# Tuning an antibody Fv against a Rap1a immunity protein domain

The target is a Rap1a immunity protein domain-containing protein from an unclassified Synechococcus.

Target sequence: MRNQSIKTLALLGGLLLATTTAKAENPYDPNSYWFGFTAGAGATLCQSVKAGIISKANGVSVFDGIRESFETDPKITEFKDDFLVAFQILKKSPDCNGVIE

Starting Fv, numbered sequentially along each chain: VH: DVQLQESGPSLVKPSQTLSLTCSVTGDSVSSQAWSWIRKFPGNRLEYMGYVSVLDLTVYNPSLKSRISITRDTSKNQYYLDLNSVTTEDTATYYCANFEGDYWGQGTLVTVSA VL: DIVLTQSPATLSVTPGNSVSLSCRASQSVRSNLHWYQQKSHESPRLLIKYASTLESGIPSRFSGSGSGTDFTLSINSVETEDFGMYFCQQAFEDPHTFGGGTKLEIK

Structure prediction before any mutation:
């Protein structure tokens, strides 16, 4: 239950945020939004793993789900470069060791 | 400079509850996650479980409902309770932080009639 | 559970020689493999974290390598203080698990 719920929450969270931003969109820069979403979600996953709240395997799975959304979800795939910039920053963080590589 | 020390009984009778205390100095028990690990005769290590920063617990399924790990921030301690022990629970018990870079000295607990 | 298989079970070495210890995981743990030393009557001591990162205060003759399922701990020029048990541990997936250990002994 916990592992499936964590994966489901991450995928739903990504889709919900994307859908909500798309509907409310106008005054926000979508590139800054998706960069910030990836950086924030990744940092939160890494801190949660460090704190013992979720396993490293679950943190990896959740982040992989976020990556997959930028590869396959037609609503956000155009922002894959923003994901990649955030990903490179997260990879360098010591807090993400073993989680985002 | 973080230091951990186990305390508790060295002899427990079968069917009773094994209760151990880990006293933490040099850091707050609330600032990180903390683990219990045991070593059986024959040099086999078993990770028993841990309590997270948010007071959530993760237990080895091999111990199921027998194990409880709790903490007390006012005493800066965390605890192991292992119910319904048998002679197979005879081991040296260690407290350690979640990252594994600080360990207590270990305490041998023998389970026998 | 992720099973860690360590080999050899016992490794005899003359001080000054170099050795390699193996740990194989039953499924990928990516870089989440840690190495511990335990001497008689002592607590485990963390040597290497995340496959290859040397823990502070550990002599540089220790090194680790590997990723995924196959991992190696290397000790260059073994010293008499290095004899004892060596365990690998995965902290990738719950429950965390240890290998069965390798005993490093003189001769």
């Amino acid at each position: 239950m916990r592992n499936q719920s964590i994966k489901t929450l991450a995928l739903l969270g990504g889709l919900l945020l994307a859908t909500t931003t798309a509907k409310a969109e106008n005054p926000y820069d979508p590139n800054s939004y998706w960069f910030g979403f990836t950086a924030g979600a990744g940092a939160t996953l890494c801190q949660s793993v460090k704190a013992g709240i979720i396993s490293k395997a679950n943190g990896v799975s959740v982040f992989d789900g976020i990556r997959e959304s930028f590869e396959t979800d037609p609503k956000i795939t155009e922002f894959k470069d923003d994901f990649l910039v955030a990903f490179q920053i997260l990879k360098k963080s010591p807090d993400c060791n073993g989680v985002i590589e | 400079d973080v230091q951990l020390q186990e305390s508790g009984p060295s002899l427990v009778k079968p069917s009773q509850t094994l209760s151990l205390t880990c006293s933490v100095t040099g850091d707050s028990v609330s600032s990180q996650a903390w683990s219990w690990i045991r070593k059986f005769p024959g040099n086999r290590l078993e990770y028993m479980g841990y309590v997270s920063v948010l007071d959530l617990t993760v237990y080895n399924p091999s111990l199921k409902s027998r194990i409880s790990i709790t903490r007390d921030t006012s005493k800066n301690q965390y605890y192991l309770d292992l119910n319904s022990v048998t002679t197979e629970d005879t081991a040296t018990y260690y407290c350690a932080n979640f990252e594994g870079d600080y360990w207590g000295q270990g305490t041998l607990v023998t389970v026998s009639a | 559970d992720i099973v860690l298989t360590q080999s050899p079970a016992t490794l005899s070495v003359t001080p000054g020689n170099s050795v390699s210890l193996s740990c194989r995981a039953s499924q990928s743990v990516r870089s989440n493999l840690h190495w511990y030393q335990q001497k008689s009557h002592e607590s485990p001591r963390l040597l290497i974290k995340y496959a290859s990162t040397l823990e502070s205060g550990i002599p540089s003759r220790f090194s680790g390598s590997g990723s995924g399922t196959d991992f190696t701990l290397s000790i260059n020029s073994v010293e008499t203080e290095d004899f004892g048990m060596y365990f690998c541990q995965q902290a990738f997936e719950d429950p965390h698990t240890f290998g069965g250990g390798t005993k490093l002994e003189i001769k």

All structures and binding effects here are computed, and only experiments could confirm them.

## Heavy-chain Tyr50→Leu and light-chain Tyr50→Gln

Predicted binding is essentially unchanged, so the starting design remains the parent, the baseline for further swaps. Heavy-chain Leu50 only grazes target Gly52, where tyrosine packed. Light-chain Gln50 keeps target Asn97 but loses Gly98 and Lys56, including a hydrogen bond. The contacts do not explain this tolerance.

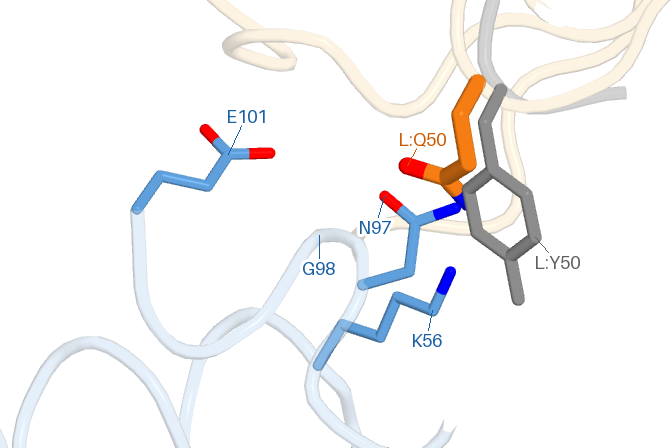
Light-chain Tyr50→Gln, old side chain gray and new orange, with target Lys56, Asn97, Gly98 and Glu101 in blue. Each close-up shows one of several predicted models, with close polar atoms joined by dashes; the description keeps to bonds found in a majority of the models.

## Heavy-chain Ala33→Leu and light-chain Ala91→Glu

This candidate is expected to reduce affinity. Both alanines made only marginal contact; now heavy-chain Leu33 rests on target Ala51, and light-chain Glu91 forms a salt bridge with target Lys56. However, the heavy chain loses packing on target Gly52 and a backbone hydrogen bond to Ala51, which may outweigh those gains.

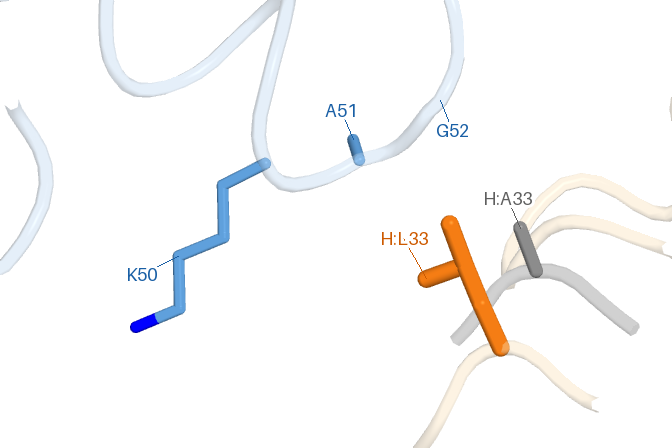
Heavy-chain Ala33→Leu beside target Lys50, Ala51 and Gly52.

## Heavy-chain Leu54→Trp and light-chain Tyr50→Phe

The predicted effect is strongly negative. In the parent, heavy-chain Leu54 lies against target Ile53, and light-chain Tyr50 hydrogen-bonds to target Lys56. Tryptophan adds bulk and phenylalanine lacks the hydroxyl, but without a reliable model of this complex the cause stays open.

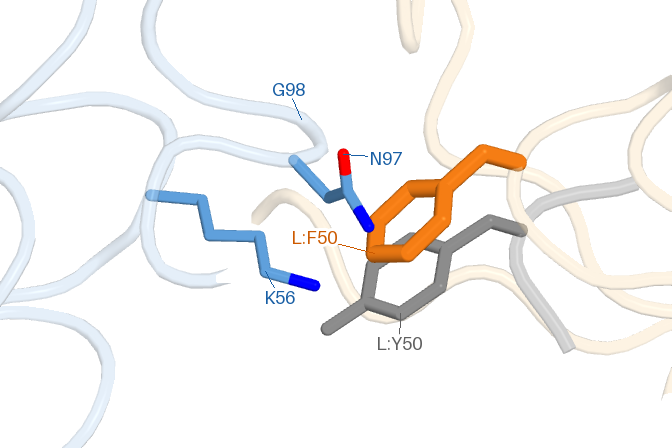
Light-chain Tyr50→Phe near target Lys56, Asn97 and Gly98.

## Light-chain Asn32→Thr and Phe92→Met

These swaps are predicted to diminish binding. Light-chain Thr32 still touches target Lys56 but loses asparagine's hydrogen bonds to it and to the Gly98 backbone, perhaps through shorter reach. Light-chain Met92 preserves phenylalanine's packing, yet drops the backbone hydrogen bond with target Lys56.

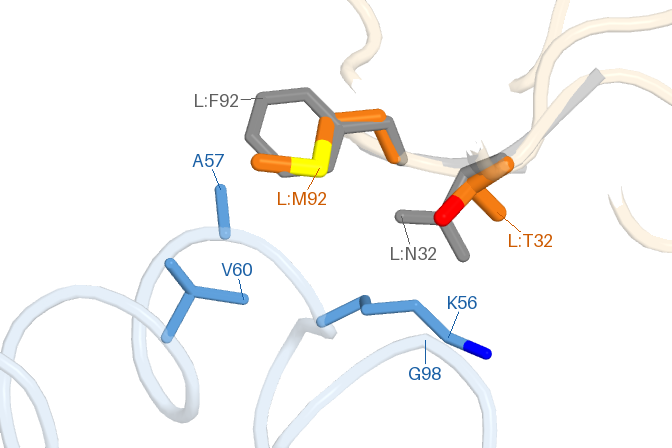
Light-chain Asn32→Thr and Phe92→Met with target Lys56, Ala57, Val60 and Gly98, the parent overlaid on the new pose.

## Heavy-chain Phe98→Met and light-chain Asn32→Gln

Expected affinity drops sharply, and the candidate cannot be placed on the target with confidence. Heavy-chain Phe98 had covered target Gly52, while light-chain Asn32 bonded to target Lys56 and Gly98. Glutamine's extra carbon might misplace the amide, though either swap could be responsible.

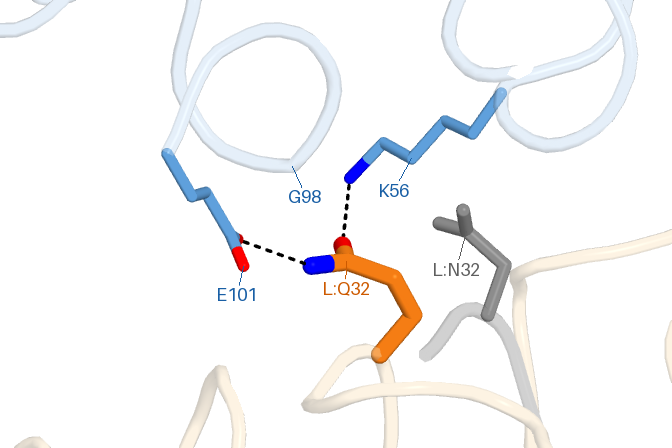
Light-chain Asn32→Gln beside target Lys56, Gly98 and Glu101.

## Heavy-chain Ser52→Ile and light-chain Tyr50→Asn

This pair is expected to reduce affinity greatly. No dependable pose emerges, so the new contacts are unknown. Isoleucine may be too bulky where heavy-chain Ser52 met target Gly52, and asparagine removes the light-chain ring that spanned target Lys56, Asn97 and Gly98.

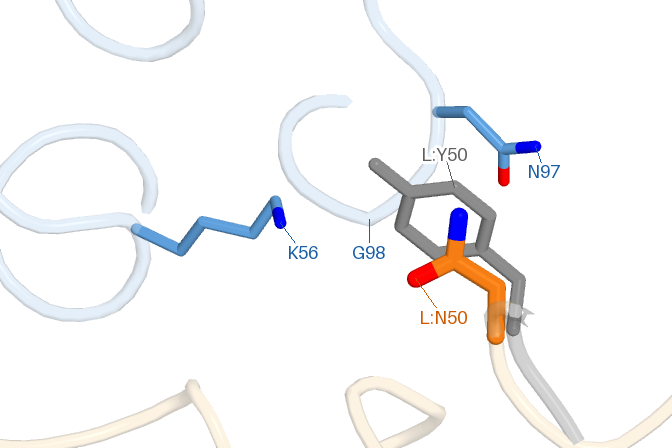
Light-chain Tyr50→Asn, placed on the parent's pose, with target Lys56, Asn97 and Gly98.

## Light-chain Arg30→Leu and Glu93→Asp

The predicted effect is positive, and this candidate becomes the parent. Light-chain position 30 trades a salt bridge with target Asp64 for hydrophobic contact with target Val60. Light-chain Asp93 settles against target Ala57, which glutamate only brushed. Packing along this helix may be worth more than a charge pair that competes with water.

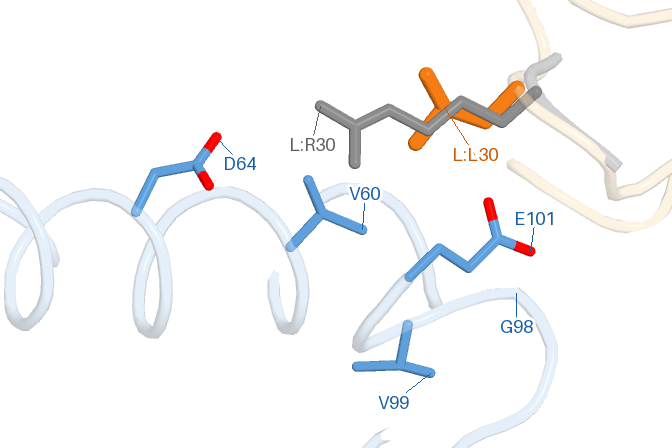
Light-chain Arg30→Leu with target Val60, Asp64, Gly98, Val99 and Glu101.

## Heavy-chain Leu56→Asp and Phe98→Leu

Together these swaps are expected to enhance affinity, and both carry forward. Heavy-chain Asp56 gives up leucine's faint contact with target Ile53, and heavy-chain Leu98 merely skims target Val49, Lys50 and Gly52, where phenylalanine packed against Gly52. Light-chain Asn32 regains packing on target Lys56 but loses its hydrogen bond there. These contacts leave the gain unexplained.

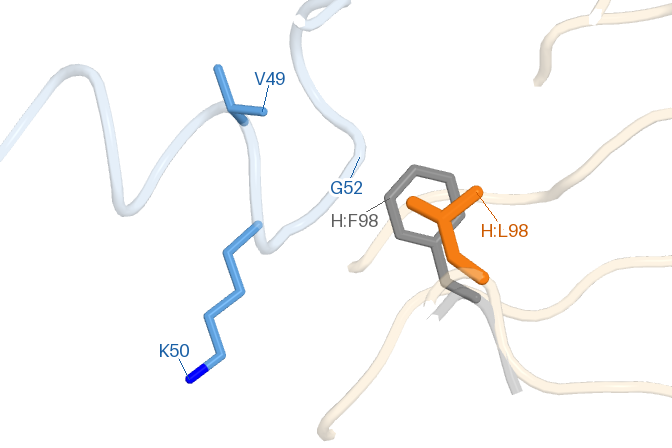
Heavy-chain Phe98→Leu near target Val49, Lys50 and Gly52.

## Heavy-chain Asp55→Gly and light-chain Ala91→Asp

This candidate is predicted to boost binding and takes over as parent. Light-chain Asp91 packs against target Lys56, which alanine scarcely reached, and pairs with its positive charge. Light-chain Asn32 recovers its hydrogen bond to that lysine, although light-chain Phe92 loses one. Heavy-chain position 55 has no stable contact either way, but glycine could help indirectly, as nearby Ser52 now also meets target Ile53.

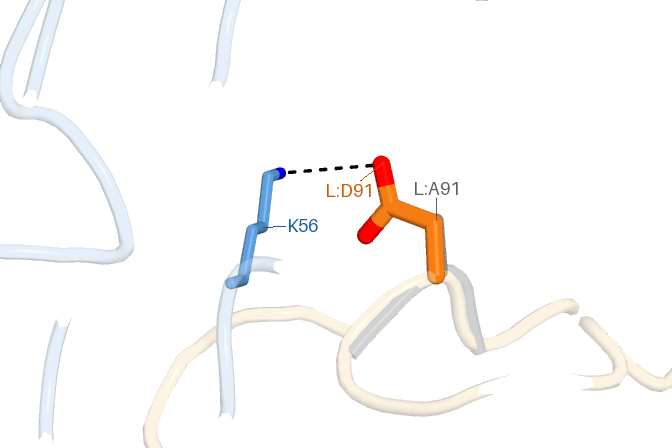
Light-chain Ala91→Asp with target Lys56, the parent overlaid on the new pose.

## Light-chain Asp91→Trp and Asp94→Leu

Here the predicted effect is negative. Light-chain Trp91 still lies against target Lys56 but cannot form a salt bridge. Light-chain Leu94 firms up a glancing contact with target Ser55, apparently too little to make up for the lost charge pair.

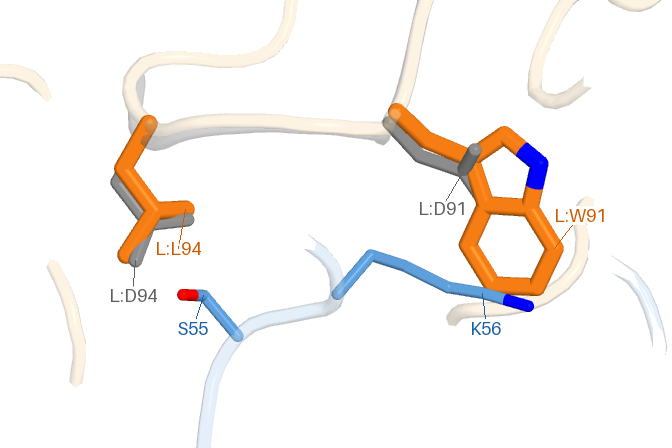
Light-chain Asp91→Trp and Asp94→Leu beside target Ser55 and Lys56.

## Heavy-chain Ala33→Thr and light-chain Tyr50→Ser

The swaps are expected to reduce affinity. Heavy-chain Thr33 adds a hydrogen bond to the target Ala51 backbone. Light-chain Ser50 bonds to target Asn97 but gives up tyrosine's packing and its bond to target Lys56. New hydrogen bonds need not help, since polar groups must shed water to form them.

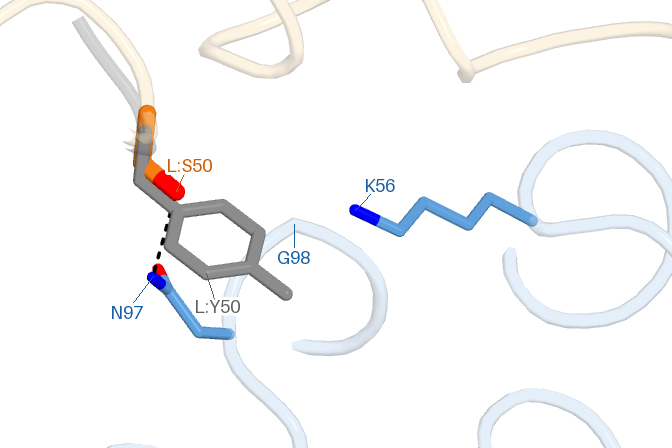
Light-chain Tyr50→Ser with target Lys56, Asn97 and Gly98.

## Heavy-chain Ser52→Met and light-chain Asp93→Thr

Predicted binding diminishes steeply. Heavy-chain Met52 contacts target Ile54 and Ser55 instead of Gly52 and Ile53, and the pose shifts, moving the backbone bond of heavy-chain Val53 from target Ala51 to Gly52. Light-chain Thr93 nearly loses target Ala57. Methionine plausibly does not fit where serine sat.

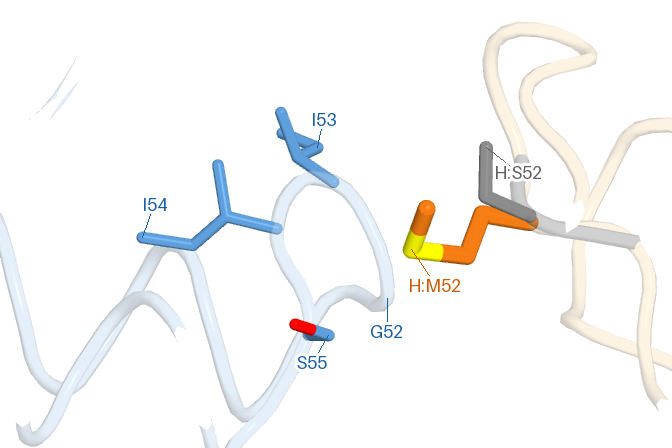
Heavy-chain Ser52→Met with target Gly52, Ile53, Ile54 and Ser55, the parent overlaid on the new pose.

## Heavy-chain Ala33→Leu and light-chain Asp94→Asn

A large loss of affinity is expected. Heavy-chain Leu33 again presses on target Ala51, while heavy-chain Ser52 loses target Ile53. Light-chain Asn94, like aspartate, hardly reaches target Ser55. These modest changes do not account for so large a drop.

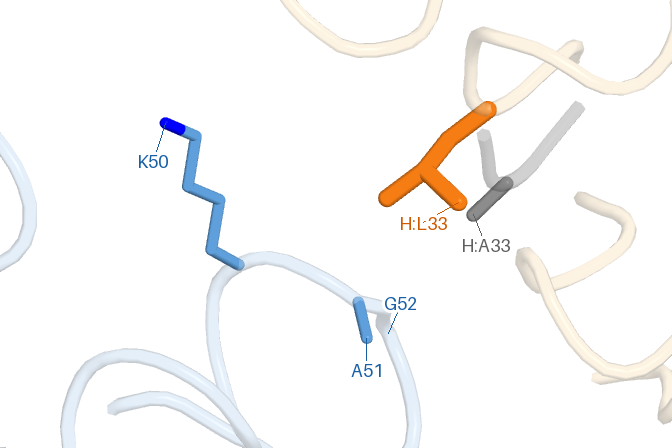
Heavy-chain Ala33→Leu near target Lys50, Ala51 and Gly52.

## Heavy-chain Ala33→Gly and light-chain Ser31→Arg

This candidate is predicted to diminish binding severely. Heavy-chain Gly33 loses alanine's faint touch on target Ala51 and Gly52. Light-chain Arg31 replaces serine's hydrogen bond to target Glu101 with packing alone: neighboring opposite charges do not guarantee a salt bridge.

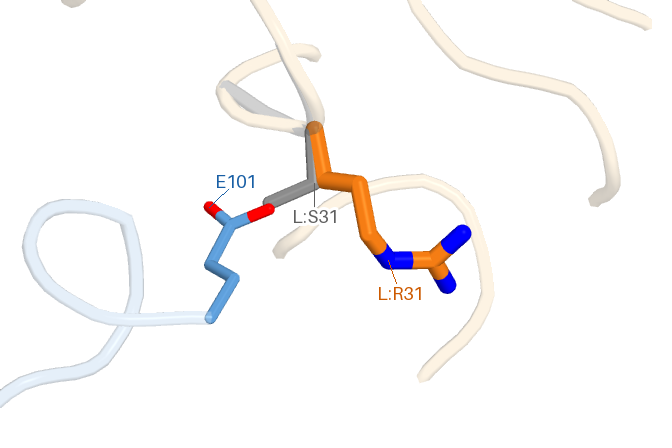
Light-chain Ser31→Arg with target Glu101, the parent overlaid on the new pose.

## Light-chain Tyr50→Glu and Asp91→Glu

The effect on predicted affinity is strongly negative. Both glutamates form salt bridges with target Lys56, one replacing tyrosine's hydrogen bond and the other aspartate's bridge, while tyrosine's contact with target Gly98 disappears. Two carboxylates around one lysine may repel each other and be costly to bury.

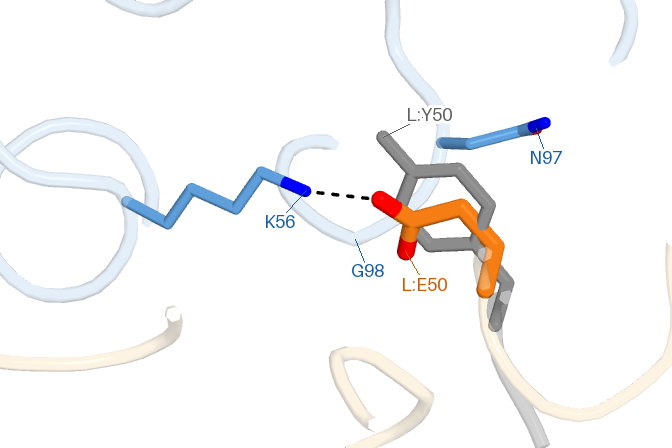
Light-chain Tyr50→Glu beside target Lys56, Asn97 and Gly98.

## Heavy-chain Leu54→Gly and light-chain Asp93→Asn

Reduced affinity is expected from this pair. Glycine removes the heavy-chain side chain that covered target Ile53, whereas light-chain Asn93 keeps aspartate's contact with target Ala57. Lost hydrophobic packing is a likely cause, though the missing charge could contribute.

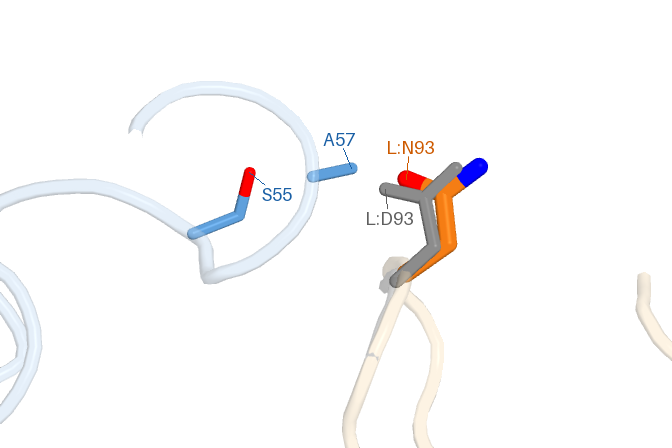
Light-chain Asp93→Asn near target Ser55 and Ala57.

## Heavy-chain Val53→Leu and light-chain Phe92→His

These swaps are predicted to diminish binding greatly, and the modelled pose is too uncertain to interpret. In the parent, heavy-chain Val53 grips target Ala51 and light-chain Phe92 grips target Ala57, each through packing and a backbone hydrogen bond. A longer or more polar side chain might disturb these close fits.

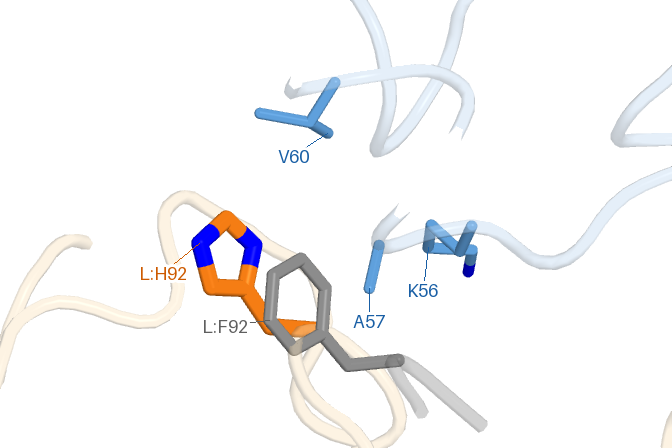
Light-chain Phe92→His with target Lys56, Ala57 and Val60.

## The resulting design

The best candidate combines heavy-chain Asp55→Gly, Leu56→Asp and Phe98→Leu with light-chain Arg30→Leu, Ala91→Asp and Glu93→Asp. It is expected to enhance affinity greatly over the start, and its interface is modelled with confidence.

Final sequence: VH: DVQLQESGPSLVKPSQTLSLTCSVTGDSVSSQAWSWIRKFPGNRLEYMGYVSVLGDTVYNPSLKSRISITRDTSKNQYYLDLNSVTTEDTATYYCANLEGDYWGQGTLVTVSA VL: DIVLTQSPATLSVTPGNSVSLSCRASQSVLSNLHWYQQKSHESPRLLIKYASTLESGIPSRFSGSGSGTDFTLSINSVETEDFGMYFCQQDFDDPHTFGGGTKLEIK

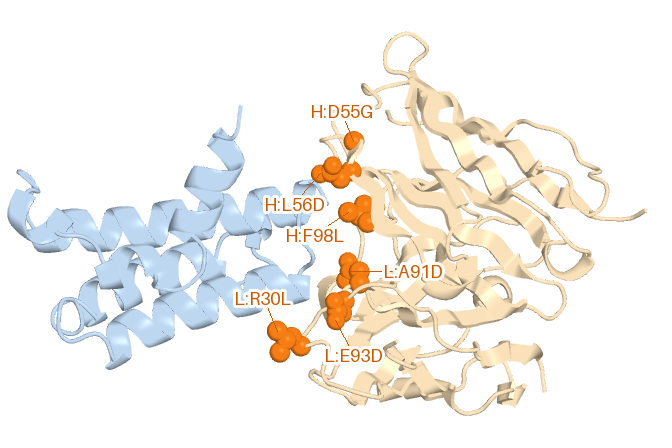
The final complex, target pale blue and binder pale orange, with side chains changed from the start as orange spheres.

## What this target wants from a binder

Because swaps came in pairs, preferences at single positions are inferences. Around target Lys56, the predictions favor one short acid, light-chain Asp91, with neutral hydrogen-bond partners at light-chain Asn32 and Tyr50, although glutamine at 50 is tolerated in one pairing. They also favor light-chain Leu30, Phe92 and Asp93 packed along the target helix from Lys56 to Val60, and a small, polar light-chain Ser31 facing target Glu101.

Against target Ala51 to Ile53, they favor a small heavy-chain Ser52, hydrophobic heavy-chain Val53 and Leu54, and an intact backbone hydrogen bond from that valine. Heavy-chain position 98 needs no aromatic ring.

The predictions argue against enlarging heavy-chain Ser52, replacing heavy-chain Ala33 or light-chain Asn32 or Phe92, and crowding target Lys56 with glutamates.